The starting design is a 76-residue minibinder of three helices, directed against a polymerase from Flavobacterium, possibly a single domain of it.

Target sequence: MLEEAHYWNIIAASLKETSNQEDQELFLVSQLEKLTPEEIIGFRLRTDQLLYDTYNSELWCAAYIINHGCSDGGFEYFRCWLLSRGKKVFYDAKANPDSLLAVLDKEKKEYEFEGFWYVAVNAFKNTTQKELFNFIDYETFTTNDENYPILKFSWNIENPQTMQQICPVLYANLWLQHDK

Starting design: KRPLTPAEKRELLEQYEAAKRAYEAAQDADRNAGQGDYIARFGRPERNRAELRRRRAHRLALYQHKMDIYNQIYRR

Co-folded model of the target and the binder:
Amino acid sequence: MLEEAHYWNIIAASLKETSNQEDQELFLVSQLEKLTPEEIIGFRLRTDQLLYDTYNSELWCAAYIINHGCSDGGFEYFRCWLLSRGKKVFYDAKANPDSLLAVLDKEKKEYEFEGFWYVAVNAFKNTTQKELFNFIDYETFTTNDENYPILKFSWNIENPQTMQQICPVLYANLWLQHDK
Amino acid sequence: KRPLTPAEKRELLEQYEAAKRAYEAAQDADRNAGQGDYIARFGRPERNRAELRRRRAHRLALYQHKMDIYNQIYRR
């Protein structure tokens, strides 16, 4: 895996130099093209690990409140958006999903960034003319899809108090206000 | 490489927009296949690993096709 400090420095540069997701995606691809093929693979493996580390019931509750619904595909794109926000936002949300209210833009309706998932794949193809996933044996990694936990949610929409208990700030500001 | 003619650029932009729509439609289909309301009502995600892999491979192919056209327009 790429060194975590290096990973976050690349993300931080993308946030400094761009102001939207399309430009950030393209910037990340261009920066990753400057790395060695092994480092590009390392960026992908770090992304895989951080996505795995945030696959939990409580963060999914936050994603559901923020996006007003959240499938398993939508949760993957939400976690990609979260990665794109940088180290502090990522680890604050991992520790307490309710922290996310402070970083939301009231004009934005959906917090999903699937293009982030592809940046290393695209950079690897552009520089090597090869498919990145042919160089990763996922059978050897905990981030293999088969190793993802089967979640039992601690919340549900039929009992809103369960959502409020996990994310009281997000719930009060986004779920209750949505009725208006 | 020579500059694109206006007609060539217009055709590539139309192809890019079509590829972008196809990719976005596949994203929507994947998002909906996860049964988000079922998950939120019954307290656990359902996960079909073979179907998840198939949808992901499909989206990757569409994304790469879109980006190949993008590169022909903007990274010549």

All structures and binding outcomes described here are computed, not measured. Binder helices 1 and 3 lie against the target's helical surface around Y118, while helix 2 and the following loop cover target W60, Y64, F153, W155 and I157. Basic binder side chains pair with target acids, including E112, E114, D145 and E158. Each mutant is built on and compared with the baseline, the best design so far.

## Mutant 1

The predicted effect of D30L, Q64V and D68E on binding is strongly detrimental. No reliable pose emerges. Valine cannot keep binder Q64's hydrogen bond to target E131, and leucine removes a polar group near target S71 and Y77, but neither cost is isolated.

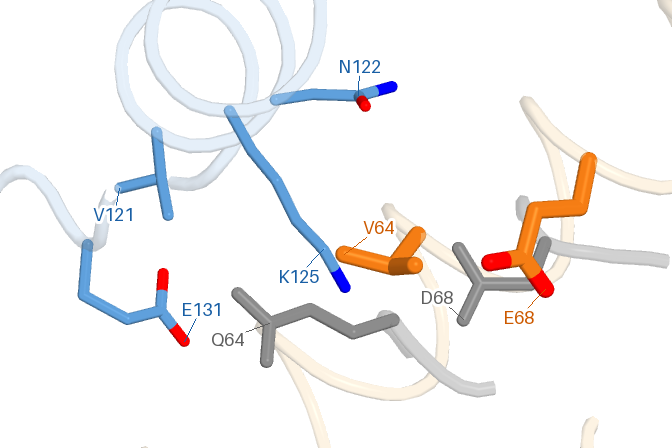
Q64V and D68E overlaid on the baseline pose near target K125 and E131, with old side chains gray, new ones orange and target residues blue. Dashes in these pictures mark polar contacts in a single prediction; the discussion ignores those that don't recur across predictions.

## Mutant 2

With R49V and R53K, predicted affinity is higher than the baseline's. Both positions are in helix 3. Binder R49 rests against target D145 without a salt bridge, and the compact valine contacts both D145 and E146, perhaps fitting better. Binder K53, like the arginine, only grazes this patch. Both replacements enter the baseline.

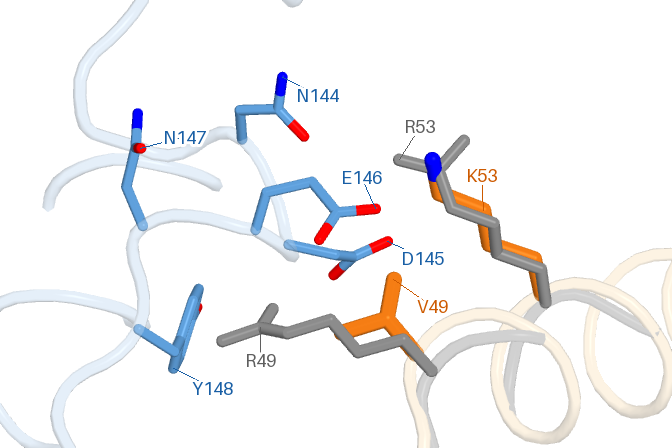
R49V and R53K beside target D145 and E146.

## Mutant 3

If R41A and R59I are made, binding is likely to be much poorer. The model finds no dependable placement. The replacements remove salt bridges from binder R41 to target E158 and from binder R59 to target E114, and either loss could matter.

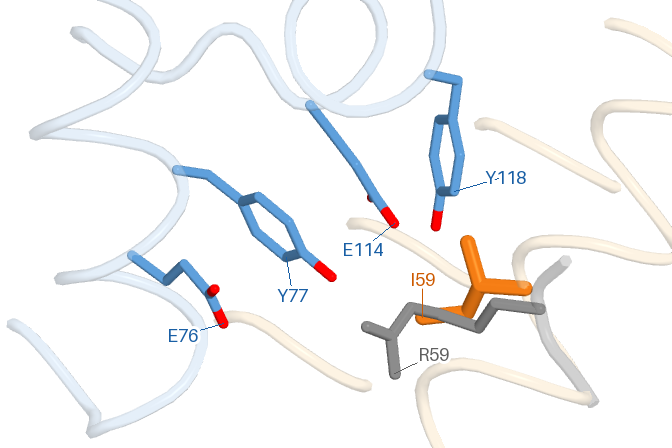
R59I near target Y77 and E114.

## Mutant 4

Together, L52K, K53F and R75I have a large detrimental effect on predicted binding. Binder K52 only brushes target E76 and D145, and F53 makes no lasting contact. Near the binder's C-terminus, isoleucine gives up the salt bridge to target E33. Binder R56 also loses its bridge to target D145, so reduced charge pairing may contribute.

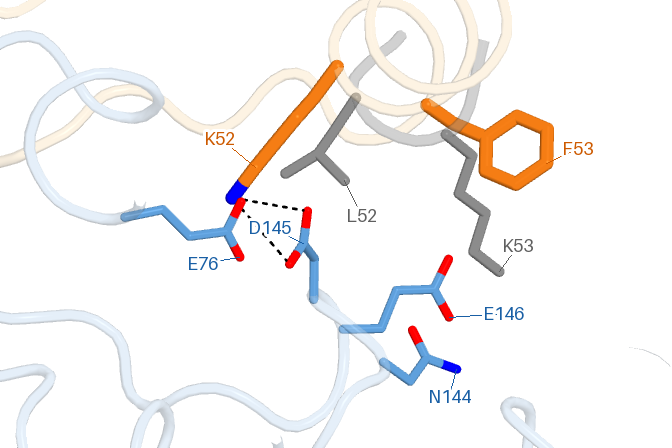
L52K and K53F near target E76 and D145.

## Mutant 5

The R44W, R47Q mutant's affinity appears about the same as the baseline's in the model. In the binder's loop, position 44 loses a backbone hydrogen bond to target L151, and position 47 trades contacts with target D145 and Y148 for a hydrogen bond to Y55. A new salt bridge from binder R55 to target D72 may compensate. The baseline stands.

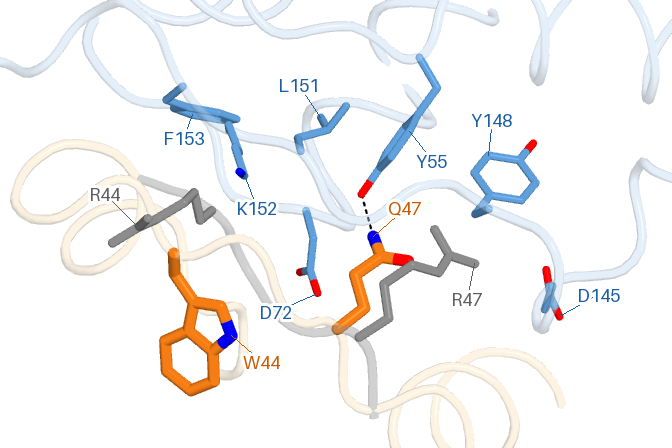
R44W and R47Q among target Y55, D145, Y148 and L151.

## Mutant 6

With R41Y and P45L, binding is expected to be far poorer. The pose becomes uncertain. Tyrosine lacks the charge that pairs binder R41 with target E158. Binder P45 only skims target I150 in this baseline, although replacing proline could alter the loop's shape.

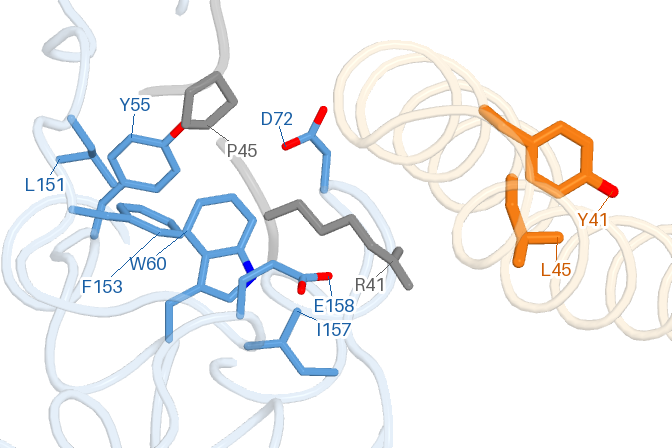
R41Y and P45L overlaid on the baseline pose near target W60, F153 and E158.

## Mutant 7

The computed effect of D30E, R44D and L52S is detrimental. Binder E30 exchanges a hydrogen bond to target Y77 for bonds to S71 and G73, D44 loses hold of target L151, and S52 meets target D72. The binder shifts, bringing its D37 close to the like-charged target D72 and losing contacts with target W60, E112 and Y118. This displacement probably outweighs the new bonds.

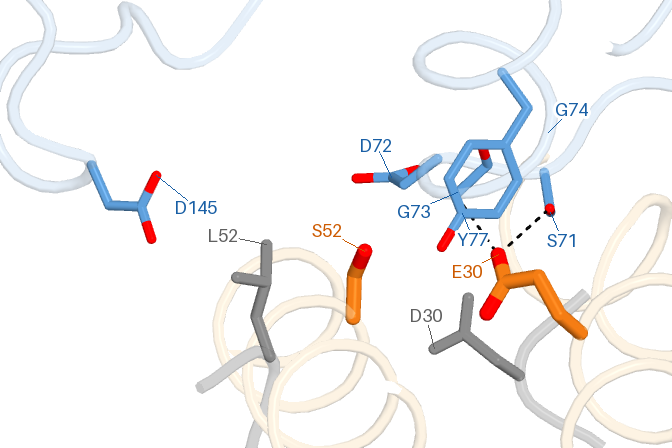
D30E and L52S near target S71, D72, G73 and Y77.

## Mutant 8

For Y16F and R31F, both in helix 1, predicted affinity is much lower. No convincing complex forms. Binder Y16 has only marginal contact with target E22, whereas R31 forms a salt bridge with target E112 that phenylalanine cannot make. Their separate effects are unknown.

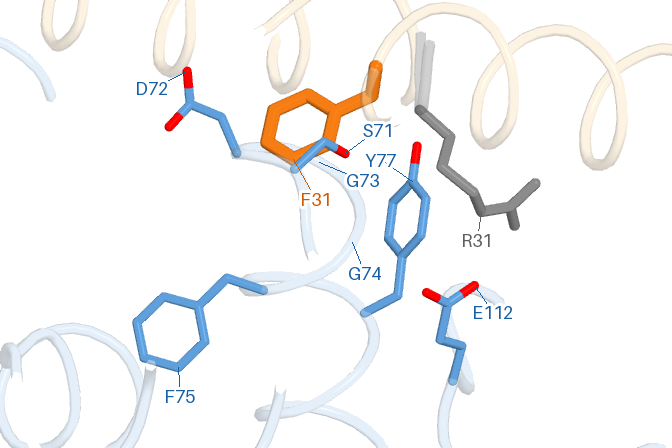
R31F overlaid on the baseline pose near target S71 and E112.

## Mutant 9

If Y16W and R41L are introduced, modelled binding is much poorer. The binder has no well-defined position. Tryptophan adds bulk near target E22, and leucine cannot pair with target E158. Repeated pose loss on replacing binder R41 suggests that its charge matters, although another replacement accompanies it each time.

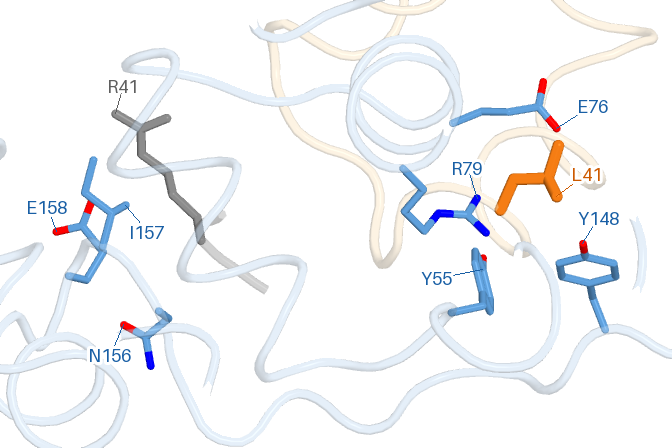
R41L overlaid on the baseline pose near target I157 and E158.

## Mutant 10

The predicted effect of R31Y and G34Y is neutral. Binder Y31 loses target S71 and E112, while Y34, in helix 2, leans on S71 in place of a backbone bond to target D72. Binder R47 gains a salt bridge to D72, possibly offsetting the losses. The E112 bridge thus seems dispensable in this combination. The baseline is retained.

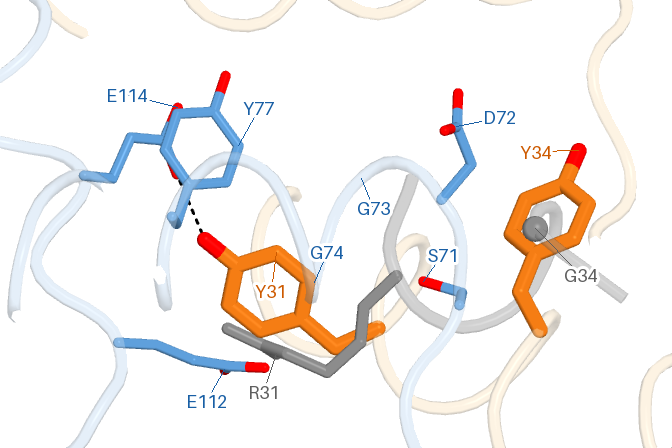
R31Y and G34Y near target S71, D72 and E112.

## Mutant 11

The D30N, R59N mutant has higher predicted affinity than the baseline. Binder N30 gives up the hydrogen bond to target Y77, but bonds to S71 through its backbone and lies against G73. Removing a negative charge may suit this acidic neighborhood. Binder N59 holds target E114 by a hydrogen bond instead of a salt bridge, and binder R47 gains a bridge to target D72. Both replacements are carried forward.

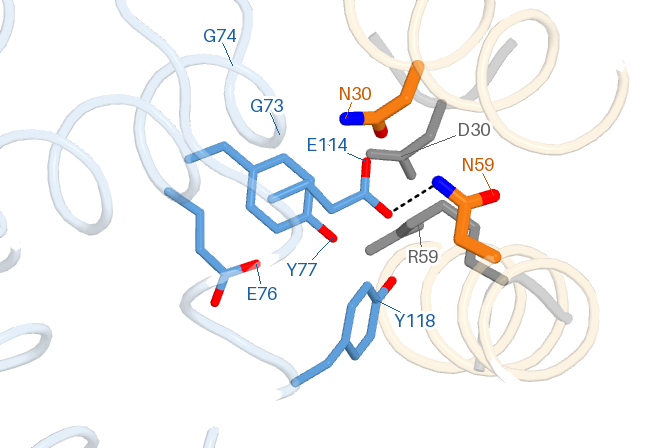
D30N and R59N near target G73, Y77 and E114.

## Mutant 12

With I39E, F42T and Y70W, binding is likely to be comparable. Glutamate loses binder I39's packing against target W60 and scarcely reaches F153, and the contacts do not explain why this is tolerated. Binder position 42 makes no persistent contact before or after, while W70 preserves the contact with target L26. The baseline is unchanged.

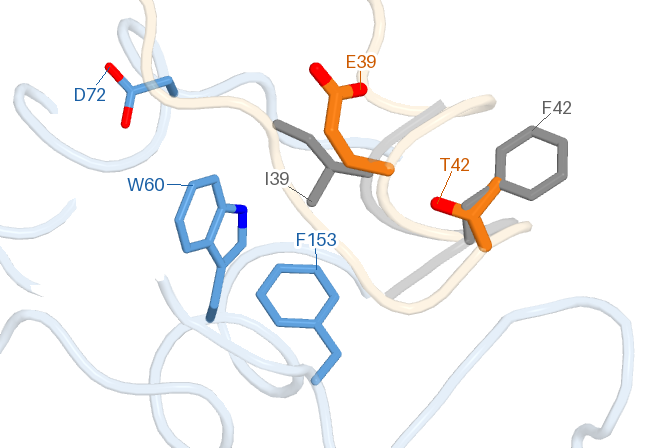
I39E and F42T near target W60 and F153.

## Mutant 13

The effect of Y63K and M67S on predicted binding is strongly detrimental. Binder Y63, in helix 3, hydrogen bonds to target E25 and N122 and packs against Y118, whereas lysine offers only a salt bridge to E25. Serine drops binder M67's slight contacts with target L26 and N122. Binder Y23 and Y70 also lose their packing, suggesting that the whole patch loosens.

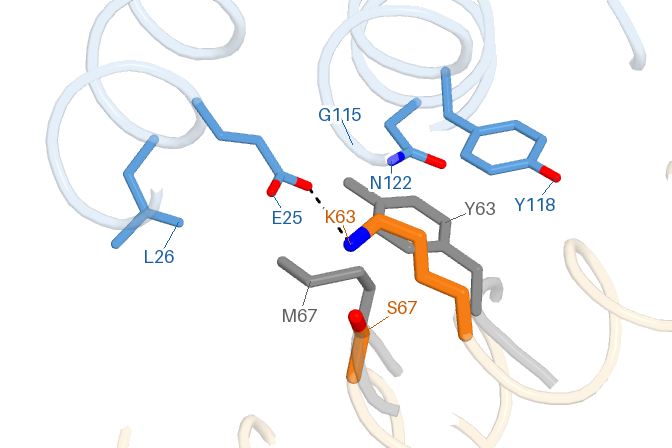
Y63K and M67S near target E25, L26, Y118 and N122.

## Mutant 14

With V49I and N59K, affinity appears much lower in the model. No trustworthy pose is found. Isoleucine adds little bulk beside target D145 and E146, and lysine could in principle pair with target E114, so the baseline contacts offer no clear explanation.

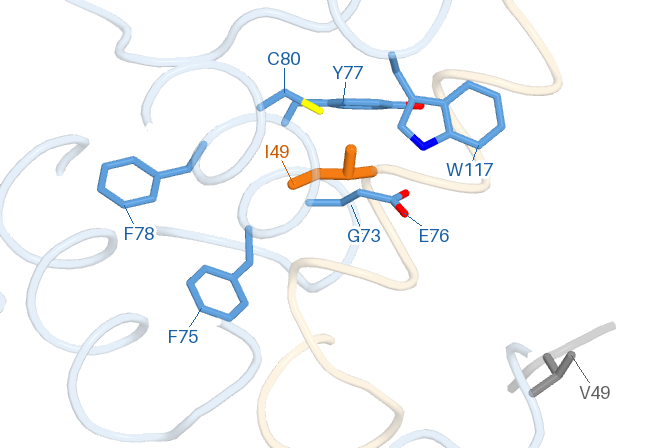
V49I overlaid on the baseline pose, with target E76, Y77 and W117 drawn.

## Mutant 15

If M67L and Y70S are made, binding is expected to be poorer. Binder L67 stays in marginal contact with target N122, but S70 no longer reaches target L26. Since the tryptophan mutant keeps that contact, a large side chain at binder position 70 is probably useful.

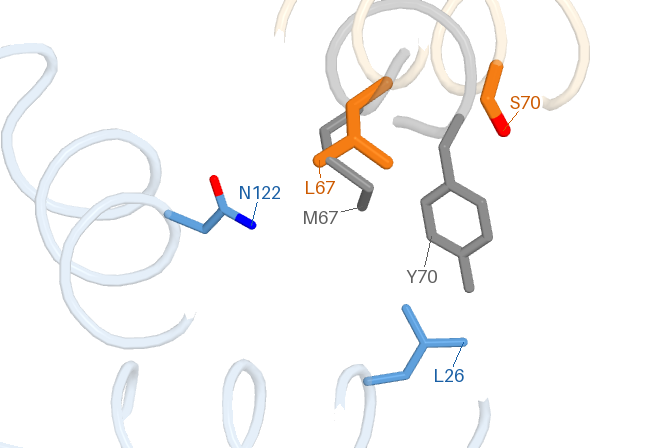
M67L and Y70S near target L26 and N122.

## Mutant 16

The computed effect of A40L and V49L is neutral. Binder A40 nestles among target Y64, W155 and I157, with a backbone bond to I157. The larger leucine keeps only the I157 packing, a loss that the outcome does not reflect. Binder L49 contacts target D145 and E146 as valine does. Neither replacement is kept.

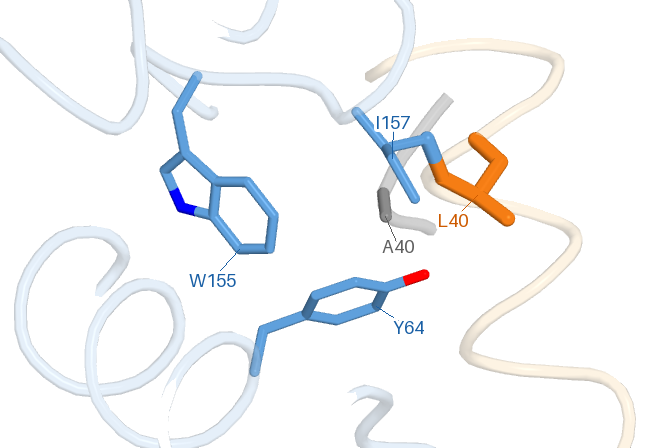
A40L beside target Y64, W155 and I157.

## Mutant 17

For F42T, P45V and K66M, predicted affinity is higher. Binder V45 keeps the loop against target W60 and F153 but leaves L151. Binder positions 42 and 66 have no stable target contact before or after, and binder D68 regains a salt bridge to target K125. These small changes do not clearly account for the gain. All three replacements join the baseline.

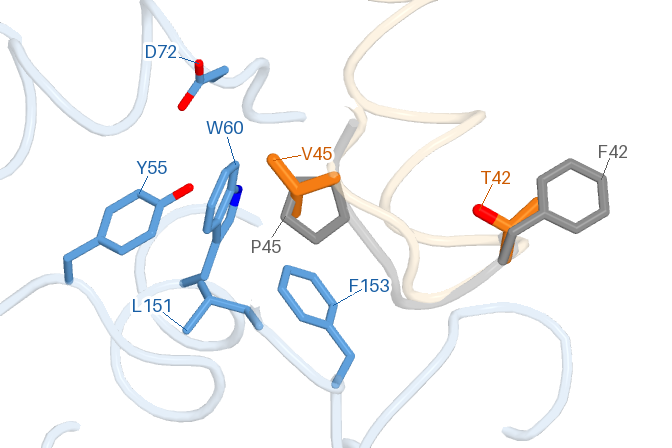
P45V and F42T near target W60, L151 and F153.

## Mutant 18

With D37W and I39F, binding is likely to be comparable. In helix 2, tryptophan forfeits binder D37's hydrogen bond to target Y64, while phenylalanine keeps target W60 and F153 and adds D72. Loop backbone bonds form with target L151 and F153, so gains and losses may balance. The baseline stands.

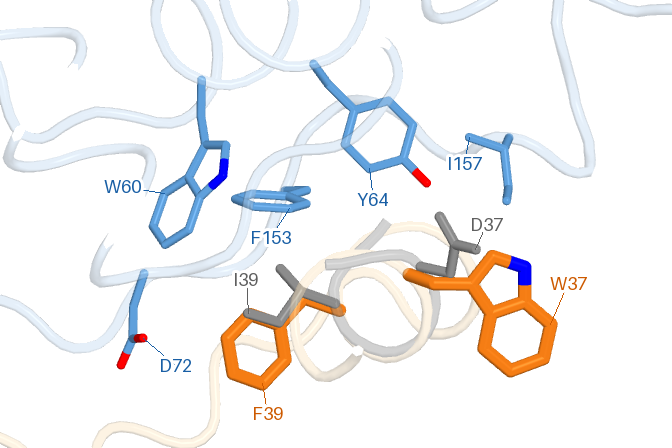
D37W and I39F near target W60, Y64, D72 and F153.

## Final design and target preferences

The best design is mutant 17, which carries D30N, F42T, P45V, R49V, R53K, R59N and K66M. It has a confidently modelled interface and is predicted to bind far better than the start.

Final sequence: KRPLTPAEKRELLEQYEAAKRAYEAAQDANRNAGQGDYIARTGRVERNVAELKRRRAHNLALYQHMMDIYNQIYRR

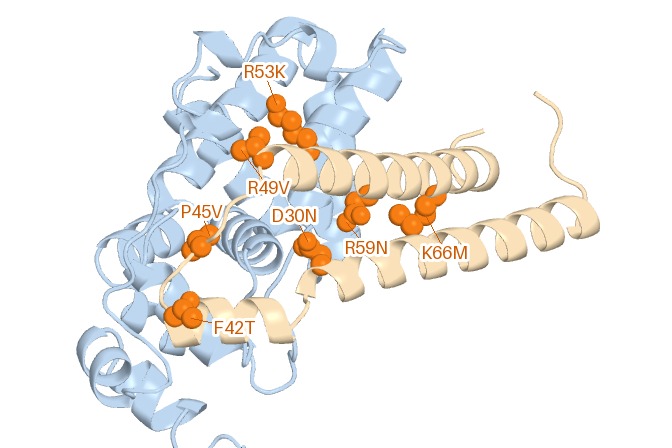
The final complex, with the target pale blue, the binder pale orange and side chains that differ from the start as orange spheres.

Because replacements come in groups, preferences at single positions remain inferences. The predictions favor aromatic side chains at binder 23, 63 and 70, covering target Y118, N122 and L26, with Y63 also supplying hydrogen bonds. Nonpolar residues at binder 39, 40 and 45 cover the target's W60, Y64 and F153 region, although 39 and 40 tolerate change.

Among the binder's basic residues, the predictions most consistently favor keeping R41 against target E158. Binder R56 and R75 also pair with target acids, while R31 and R47 can be replaced in some combinations. Positive charge is not favored everywhere: the best design places valine at 49 beside target D145, and asparagine at 30 and 59 beside target G73 and E114.

The predictions argue against combinations that remove binder R41, Y63 or R75, shrink Y70, put isoleucine or lysine at 59, or shift the binder so that an acid approaches target D72.